Designing a minibinder against PasA

The target is PasA, a protein from Gammaproteobacteria, and the sequence shown may be a single domain of it.

Target sequence: MTSVARTNQLLYQAELLLALGADARTEEVNRDEHATARRMALEEAALGQLELALNALLREVAEHTDLTHDDWRAWLQATSVPVAELERLRSLADDAESWLAMLLERLRALHGDEGAARREAPRRLIASAGEPTLAETLRWCHREFRALLPSLREGSSEW

The site is helical. One stretch of PasA supplies Ala5, Asn8, Gln9, Tyr12, Glu15, Leu18 and Asp23, and another supplies Arg139, Arg143, Arg146 and Arg153. The binder has 63 residues.

Starting design: SPKTPEEAREIFEDVLSILKKLDGSIEEEDVEWALEVVKDNFPLSEEGIEEAEKLAEEAKAAL

Backbone model:
């Protein structure tokens, strides 16, 4: 399997989990406690697959270099990255308004003690003004991730 | 065993249906993504690949 195919595979797996999570949110409205736990599990699993897809993208972009990026945390701490595609991703990650900055923040929560998904009360099914749900954030990240790939890969293929 | 053209059609339509569910609409970029997903995630026969590529062209034409 190529590195490109692996990135696509992981992103598609995240897509499947997001779709299942949407179904579980419908069941949650009916006060099925297993549906709440299932929805939270599916949302965190989708986030986990997006993490794996991000790590795969970093390997894909670094494929023709001596650099090894097994994890986005190690990539963020790297001091020198002479690859234009990695610099583009780093600039995106440094933009607090970007989808990638939001993804990274959710990943920090996923790895913490409170997790990324939250139990929601019925009175709070509508997010407060200006605050998206985890599911909304992850759909945005998934779409933006997909949208980035063609232009990022065109830069690589020119060489 | 490699997916037949009929199986490839069902898979391609399912992938597009999932994208429409998540995004609300389908654009050419989504059709191209669905084609890449089908080719990358499923073992297609040569005839299955041809069918998926045909379906992608048909789907783009229908937008």
């Amino acid at each position: 399997m190529t590195s490109v195919a692996r990135t696509n595979q992981l992103l598609y797996q995240a897509e499947l989990l997001l779709a299942l999570g949407a179904d579980a949110r419908t069941e949650e409205v009916n006060r099925d406690e297993h549906a709440t736990a299932r929805r939270m599990a599916l949302e965190e699993a989708a986030l986990g697959q997006l993490e794996l897809a991000l790590n795969a993208l970093l390997r894909e972009v670094a494929e023709h270099t001596d650099l090894t990026h097994d994890d986005w945390r190690a990539w963020l701490q790297a001091t020198s990255v002479p690859v234009a595609e990695l610099e583009r991703l780093r600039s995106l990650a440094d933009d607090a308004e970007s989808w990638l900055a939001m993804l990274l923040e959710r990943l920090r929560a996923l790895h913490g003690d409170e997790g990324a998904a939250r139990r929601e009360a019925p009175r709070r099914l509508i997010a407060s003004a200006g605050e998206p749900t985890l599911a909304e954030t992850l759909r945005w990240c998934h779409r933006e991730f997909r949208a980035l790939l063609p232009s990022l890969r065109e830069g690589s293929s020119e060489w | 065993s490699p997916k037949t053209p009929e199986e490839a059609r069902e898979i391609f339509e399912d992938v597009l249906s999932i994208l429409k569910k998540l995004d609300g609409s389908i654009e050419e970029e989504d059709v191209e993504w669905a084609l890449e997903v089908v080719k990358d995630n499923f073992p297609l026969s040569e005839e299955g690949i041809e069918e998926a590529e045909k379906l992608a062209e048909e789907a783009k034409a229908a937008l």

All structures and outcomes here are model predictions, and experiments might show something different. Every swap is made in the binder, and each trial is built on and compared with the running best.

Trial 1. Problem: What happens when E29Q and D40S remove two charges from helix 2? Solution: The design ranks better, and both swaps carry forward. Glu29 had no steady target contact, while Gln29 brushes PasA's Arg143 and Ala147. Ser40 keeps the old aspartate's packing on target Ala5 and hydrogen bond to Asn8, and also packs against Asn8. A small hydroxyl may fit more comfortably here, though either swap could explain the gain.

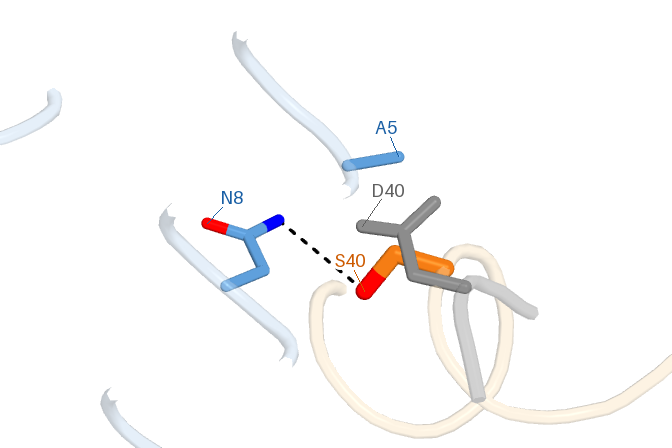
D40S near target Ala5 and Asn8, with the old side chain gray, the new one orange and target residues blue. Dashes in these pictures mark polar contacts in a single prediction; the description keeps to bonds found in a majority of the models.

Trial 2. Problem: How does helix 2 take E36R with N41T? Solution: This is expected to be a weaker binder. The pose changes. Residue 36, formerly grazing target Asn8 and Arg153, now forms salt bridges with PasA's Asp23 and Glu27. Residue 41 leaves target Gln9 and Tyr12 for Ala19. The charge reversal may favor a different docking position, and neither swap is kept.

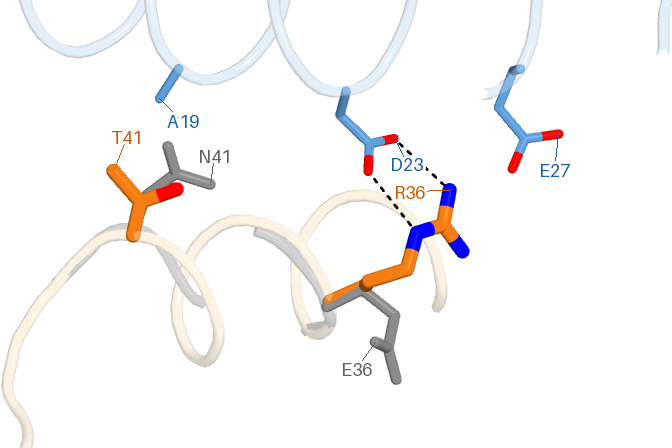
E36R and N41T with target Ala19, Asp23 and Glu27, the old binder laid onto the new pose.

Trial 3. Problem: What if L19V shortens a helix 1 side chain while N41Y puts a ring on helix 2? Solution: Binding is predicted to be tighter, and this becomes the running best. Leu19 packed on target Glu15, which Val19 only skims. Tyr41, like the asparagine, rests on target Gln9 and Tyr12. The binder's Ile18 and Trp33 gain packing on Tyr12 as Phe42 loses it, and its Asp23 trades target Arg146 for Arg139. The benefit may lie in this resettling.

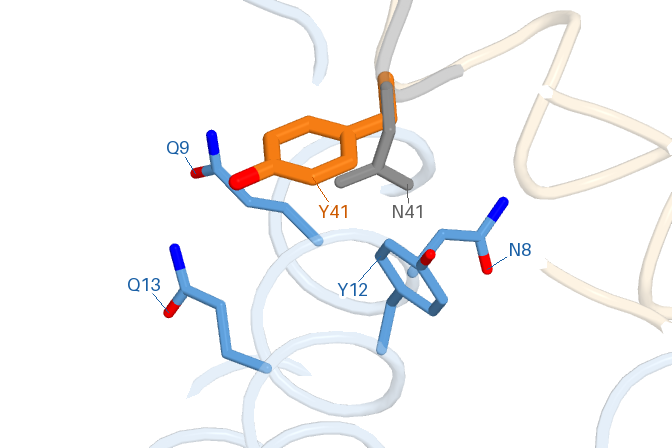
N41Y beside target Asn8, Gln9, Tyr12 and Gln13.

Trial 4. Problem: Where do V19L and D23N, both in helix 1, take the design? Solution: It ranks worse, so the running best stands. Leu19 again packs on target Glu15, but neutral Asn23 gives up the aspartate's salt bridges to target Arg139 and Arg143. That lost charge pairing is a plausible cost, although undoing the valine may also matter.

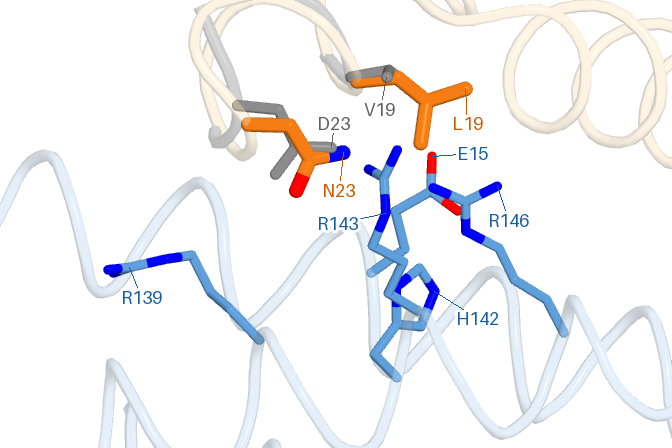
V19L and D23N near target Glu15, Arg139, Arg143 and Arg146.

Trial 5. Problem: What comes of V15H in helix 1 together with Y41N? Solution: By the model, the design is more likely to bind, and both swaps stay. His15 keeps valine's packing on target Tyr12 and adds packing and a hydrogen bond to Glu15, a natural pairing for a polar ring. Asn41 leaves Tyr12 but hydrogen bonds to the target backbone at Ala5 and Gln9. The binder's Glu36 also engages target Asn8 and Arg153, and Phe42 returns to Tyr12. The gain may come from this wider polar network.

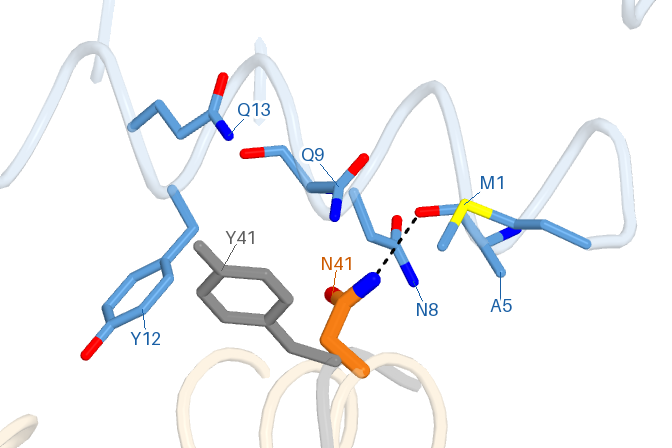
Y41N with target Ala5, Asn8, Gln9 and Tyr12.

Trial 6. Problem: How do E27K, in a loop, and Q29W, in helix 2, fare? Solution: The pair ranks far worse and is dropped. The binder's Glu27 had a salt bridge to target Arg143, which Gln29 lightly touched. The model cannot place the new binder reliably, so its contacts are unknown. Repulsion between lysine and arginine is one possibility, and tryptophan's bulk another.

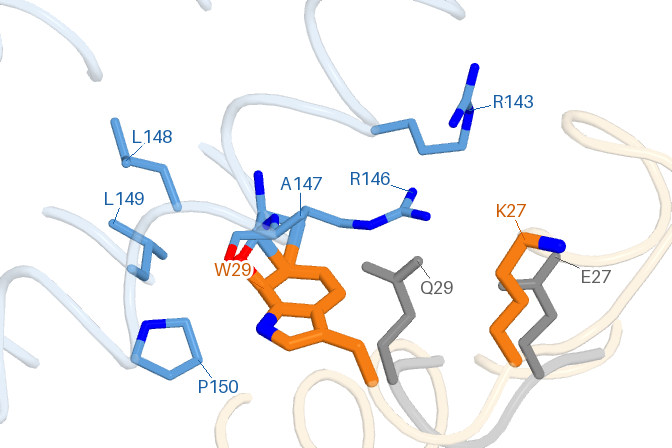
Q29W and E27K with target Arg143, Arg146 and Ala147.

Trial 7. Problem: What follows from V19D in helix 1 and N41W in helix 2? Solution: Predicted binding is far weaker, and neither is retained. Where valine made only glancing contact, Asp19 bridges to target Arg139 and Arg146 but sits close to the like-charged Glu15. Trp41 packs on target Gln9 and Tyr12 without asparagine's backbone hydrogen bonds. Since tyrosine was tolerated at 41, the charge conflict is the likelier suspect.

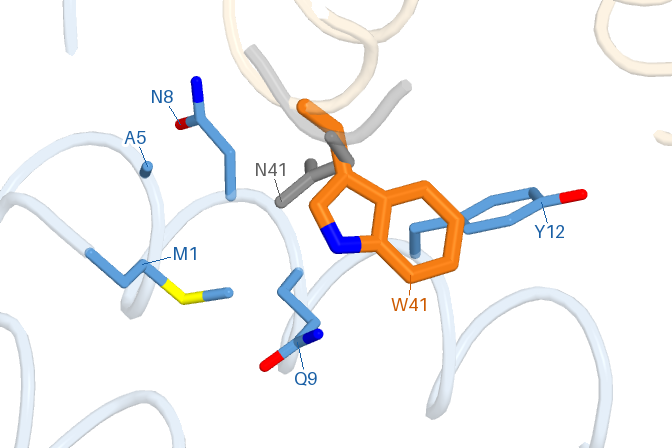
N41W near target Ala5, Asn8, Gln9 and Tyr12.

Trial 8. Problem: What do L22F in helix 1 and E27S in the following loop do? Solution: The result is expected to be a much weaker binder and is set aside. Phe22 still packs on target Leu18 and Arg139 but lacks leucine's backbone hydrogen bond to Arg139. Ser27 cannot replace the glutamate's salt bridge to target Arg143, and the binder's Glu36 loses its bridge to Arg153. Preserved packing apparently does not offset these polar losses.

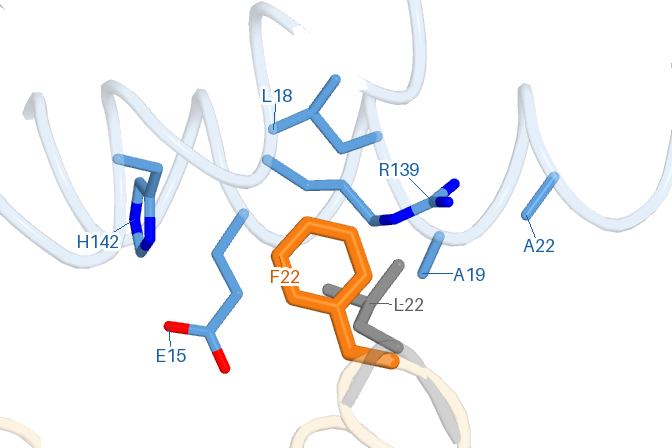
L22F with target Leu18, Ala19 and Arg139.

Trial 9. Problem: How does the design respond to L22M in helix 1 with S40I in helix 2? Solution: It ranks worse, leaving the running best in place. Met22 adds packing on target Ala19 but loses the backbone hydrogen bond to Arg139. Ile40 packs on target Ala5 and Asn8, with no hydroxyl to bond to the latter. Nearby Glu36 also lets go of target Asn8 and Arg153. Extra nonpolar contact seems a poor trade for these bonds.

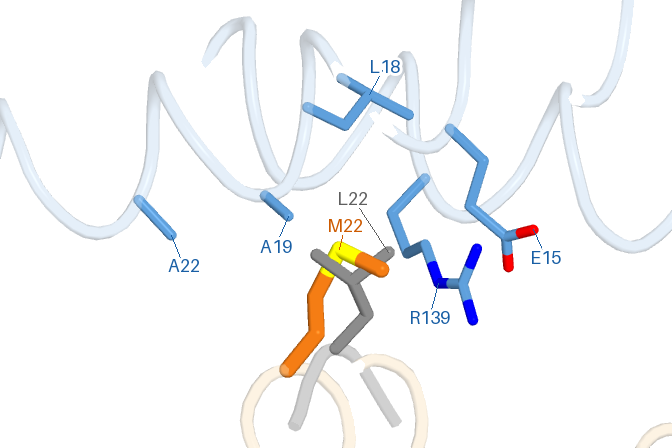
L22M near target Leu18, Ala19 and Arg139.

Trial 10. Problem: What about V37A in helix 2 and F42I in the loop after it? Solution: The model finds this design far less likely to bind, and it is discarded. Both original residues packed on target Tyr12. Ala37 still does, with less surface to offer, while Ile42 hardly reaches it. Thinner cover over the tyrosine ring probably contributes.

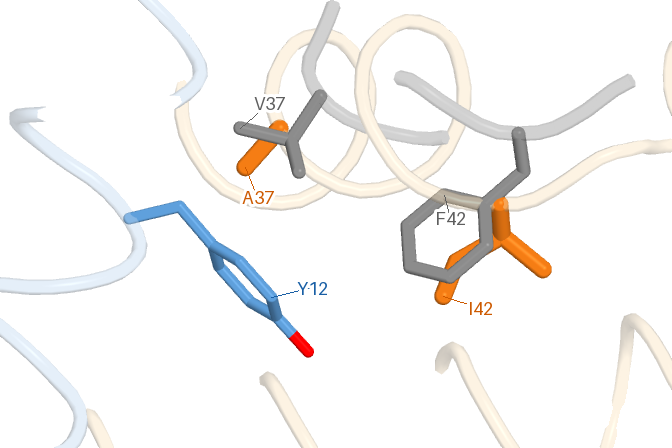
V37A and F42I beside target Tyr12.

Trial 11. Problem: What is the effect of H15R and K21M in helix 1? Solution: The design is predicted to bind much more weakly, so both are rejected. Arg15 stays on target Tyr12 and replaces histidine's packing and hydrogen bond at Glu15 with a salt bridge. Met21 packs on target Ala19 but forfeits lysine's bridge to PasA's Asp23. Either that loss or a poorer fit of the long arginine could be responsible.

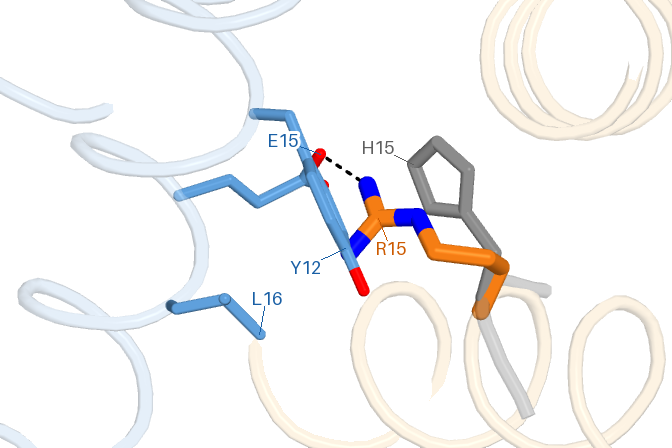
H15R with target Tyr12, Glu15 and Leu16.

Trial 12. Problem: How do Q29M and S40R play out on helix 2? Solution: They rank far worse and go no further. Met29 packs on target Arg146 and Ala147, making more contact than glutamine did. Arg40, however, merely grazes target Val4, Ala5 and Asn8, losing serine's packing and hydrogen bond. It may be too long for that spot.

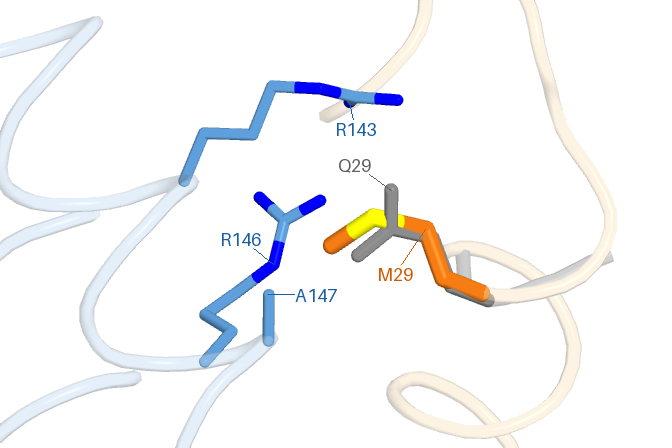
Q29M near target Arg143, Arg146 and Ala147.

Trial 13. Problem: What if Q29Y and E36F add two rings to helix 2? Solution: Binding is far less likely, by the model, and the running best holds. No trustworthy pose emerges to explain it. Gln29 made only light contact, but Glu36 had a hydrogen bond to target Asn8 and a salt bridge to Arg153, and phenylalanine can supply neither.

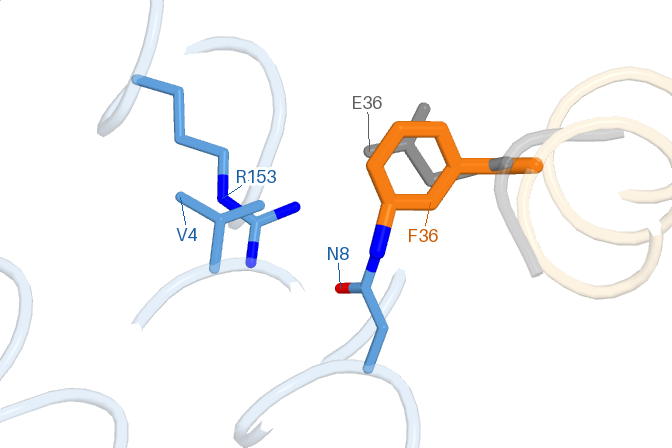
E36F with target Val4, Asn8 and Arg153.

Trial 14. Problem: What do Q29W and E36Q do at those same positions? Solution: A much weaker binder is expected, and neither swap is adopted. Trp29 packs on target Arg146 and Ala147. Gln36 abandons target Asn8 and Arg153 and lies against Trp159. Its shape resembles glutamate's, suggesting that charge matters at 36, though tryptophan also featured in the poorly ranked trial 6.

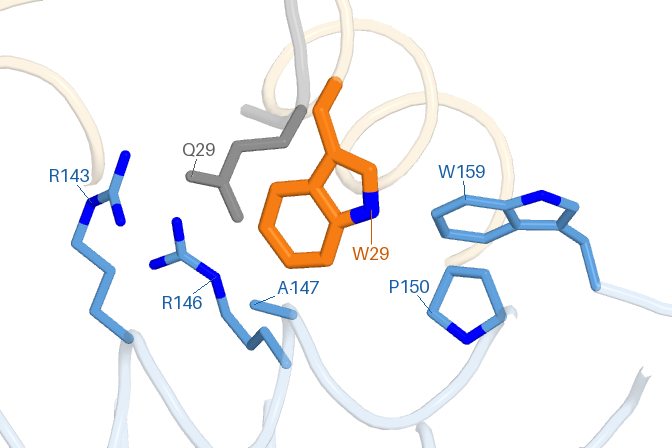
Q29W near target Arg143, Arg146, Ala147 and Trp159.

Trial 15. Problem: How does helix 2 fare with D30V and E36L? Solution: The design ranks far worse and is not pursued. Val30 loses aspartate's salt bridges to target Arg143 and Arg146, while Leu36 only packs on Asn8 and has no bridge to Arg153. The binder's Asp23 and Glu27 also lose their bridges to Arg143, suggesting that these acids hold the arginine patch as a group.

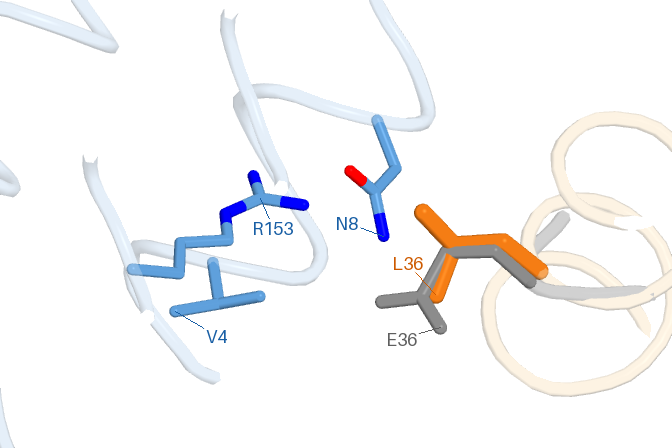
E36L with target Val4, Asn8 and Arg153.

Trial 16. Problem: What results from S25K in a loop and K54R in helix 3? Solution: The design is expected to be a stronger binder and becomes the running best. Neither position touches the target steadily, before or after, so the contacts do not explain the gain.

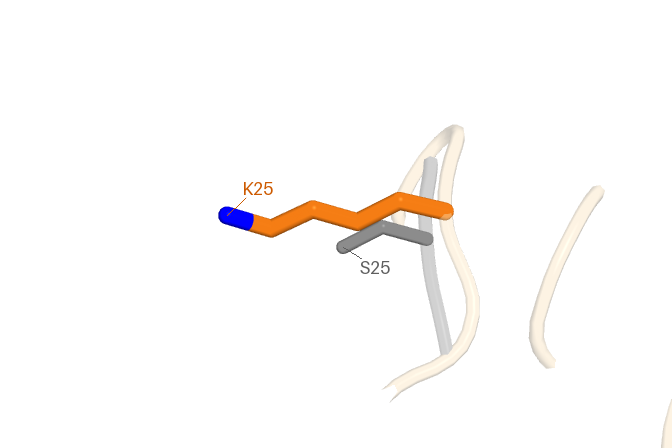
S25K, with no target residue close enough to be drawn.

Trial 17. Problem: What comes of D23E in helix 1 and S40D in helix 2? Solution: Predicted binding is far weaker, and both are dropped. The binder's Glu23 bridges to target Arg143 but, unlike aspartate, not to Arg139. Asp40 keeps the hydrogen bond to target Asn8 yet loses serine's packing on Ala5. Side-chain size may matter at either position, even when polarity is preserved.

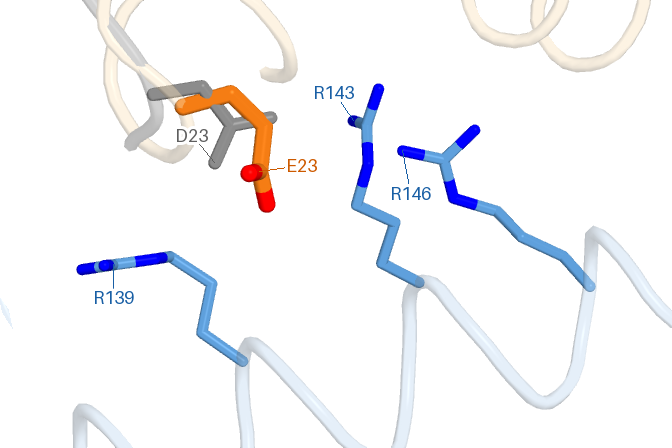
D23E near target Arg139, Arg143 and Arg146.

The overall best is the design from trial 16, carrying V15H, L19V, S25K, E29Q, D40S and K54R. It ranks far better than the start, and the model is confident in its interface.

Final design: SPKTPEEAREIFEDHLSIVKKLDGKIEEQDVEWALEVVKSNFPLSEEGIEEAERLAEEAKAAL

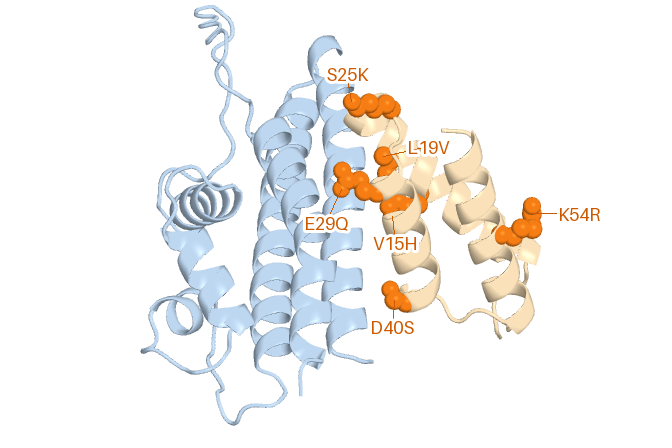
The whole final complex, target pale blue and binder pale orange, with side chains that differ from the start as orange spheres.

What does PasA want from a binder? Because the swaps came in pairs, each preference is an inference. The predictions favor acids facing its arginines: binder Asp23, Glu27 and Asp30 around target Arg139, Arg143 and Arg146, and Glu36 at Arg153. Binder Lys21 supplies the opposite charge for target Asp23.

They also favor covering target Tyr12 with binder His15, Val37 and Phe42, and placing Leu22 against target Leu18 and Ala19. Binder Trp33, never varied, packs on target Asn8, Leu11 and Arg146 and joins His15 in hydrogen bonding to Glu15. Compact polar Ser40 and Asn41 suit the target's Ala5, Asn8 and Gln9.

The predictions disfavor removing those acids, putting a negative charge at 19 beside target Glu15, using large side chains at 29 or 40, and trimming the cover over Tyr12.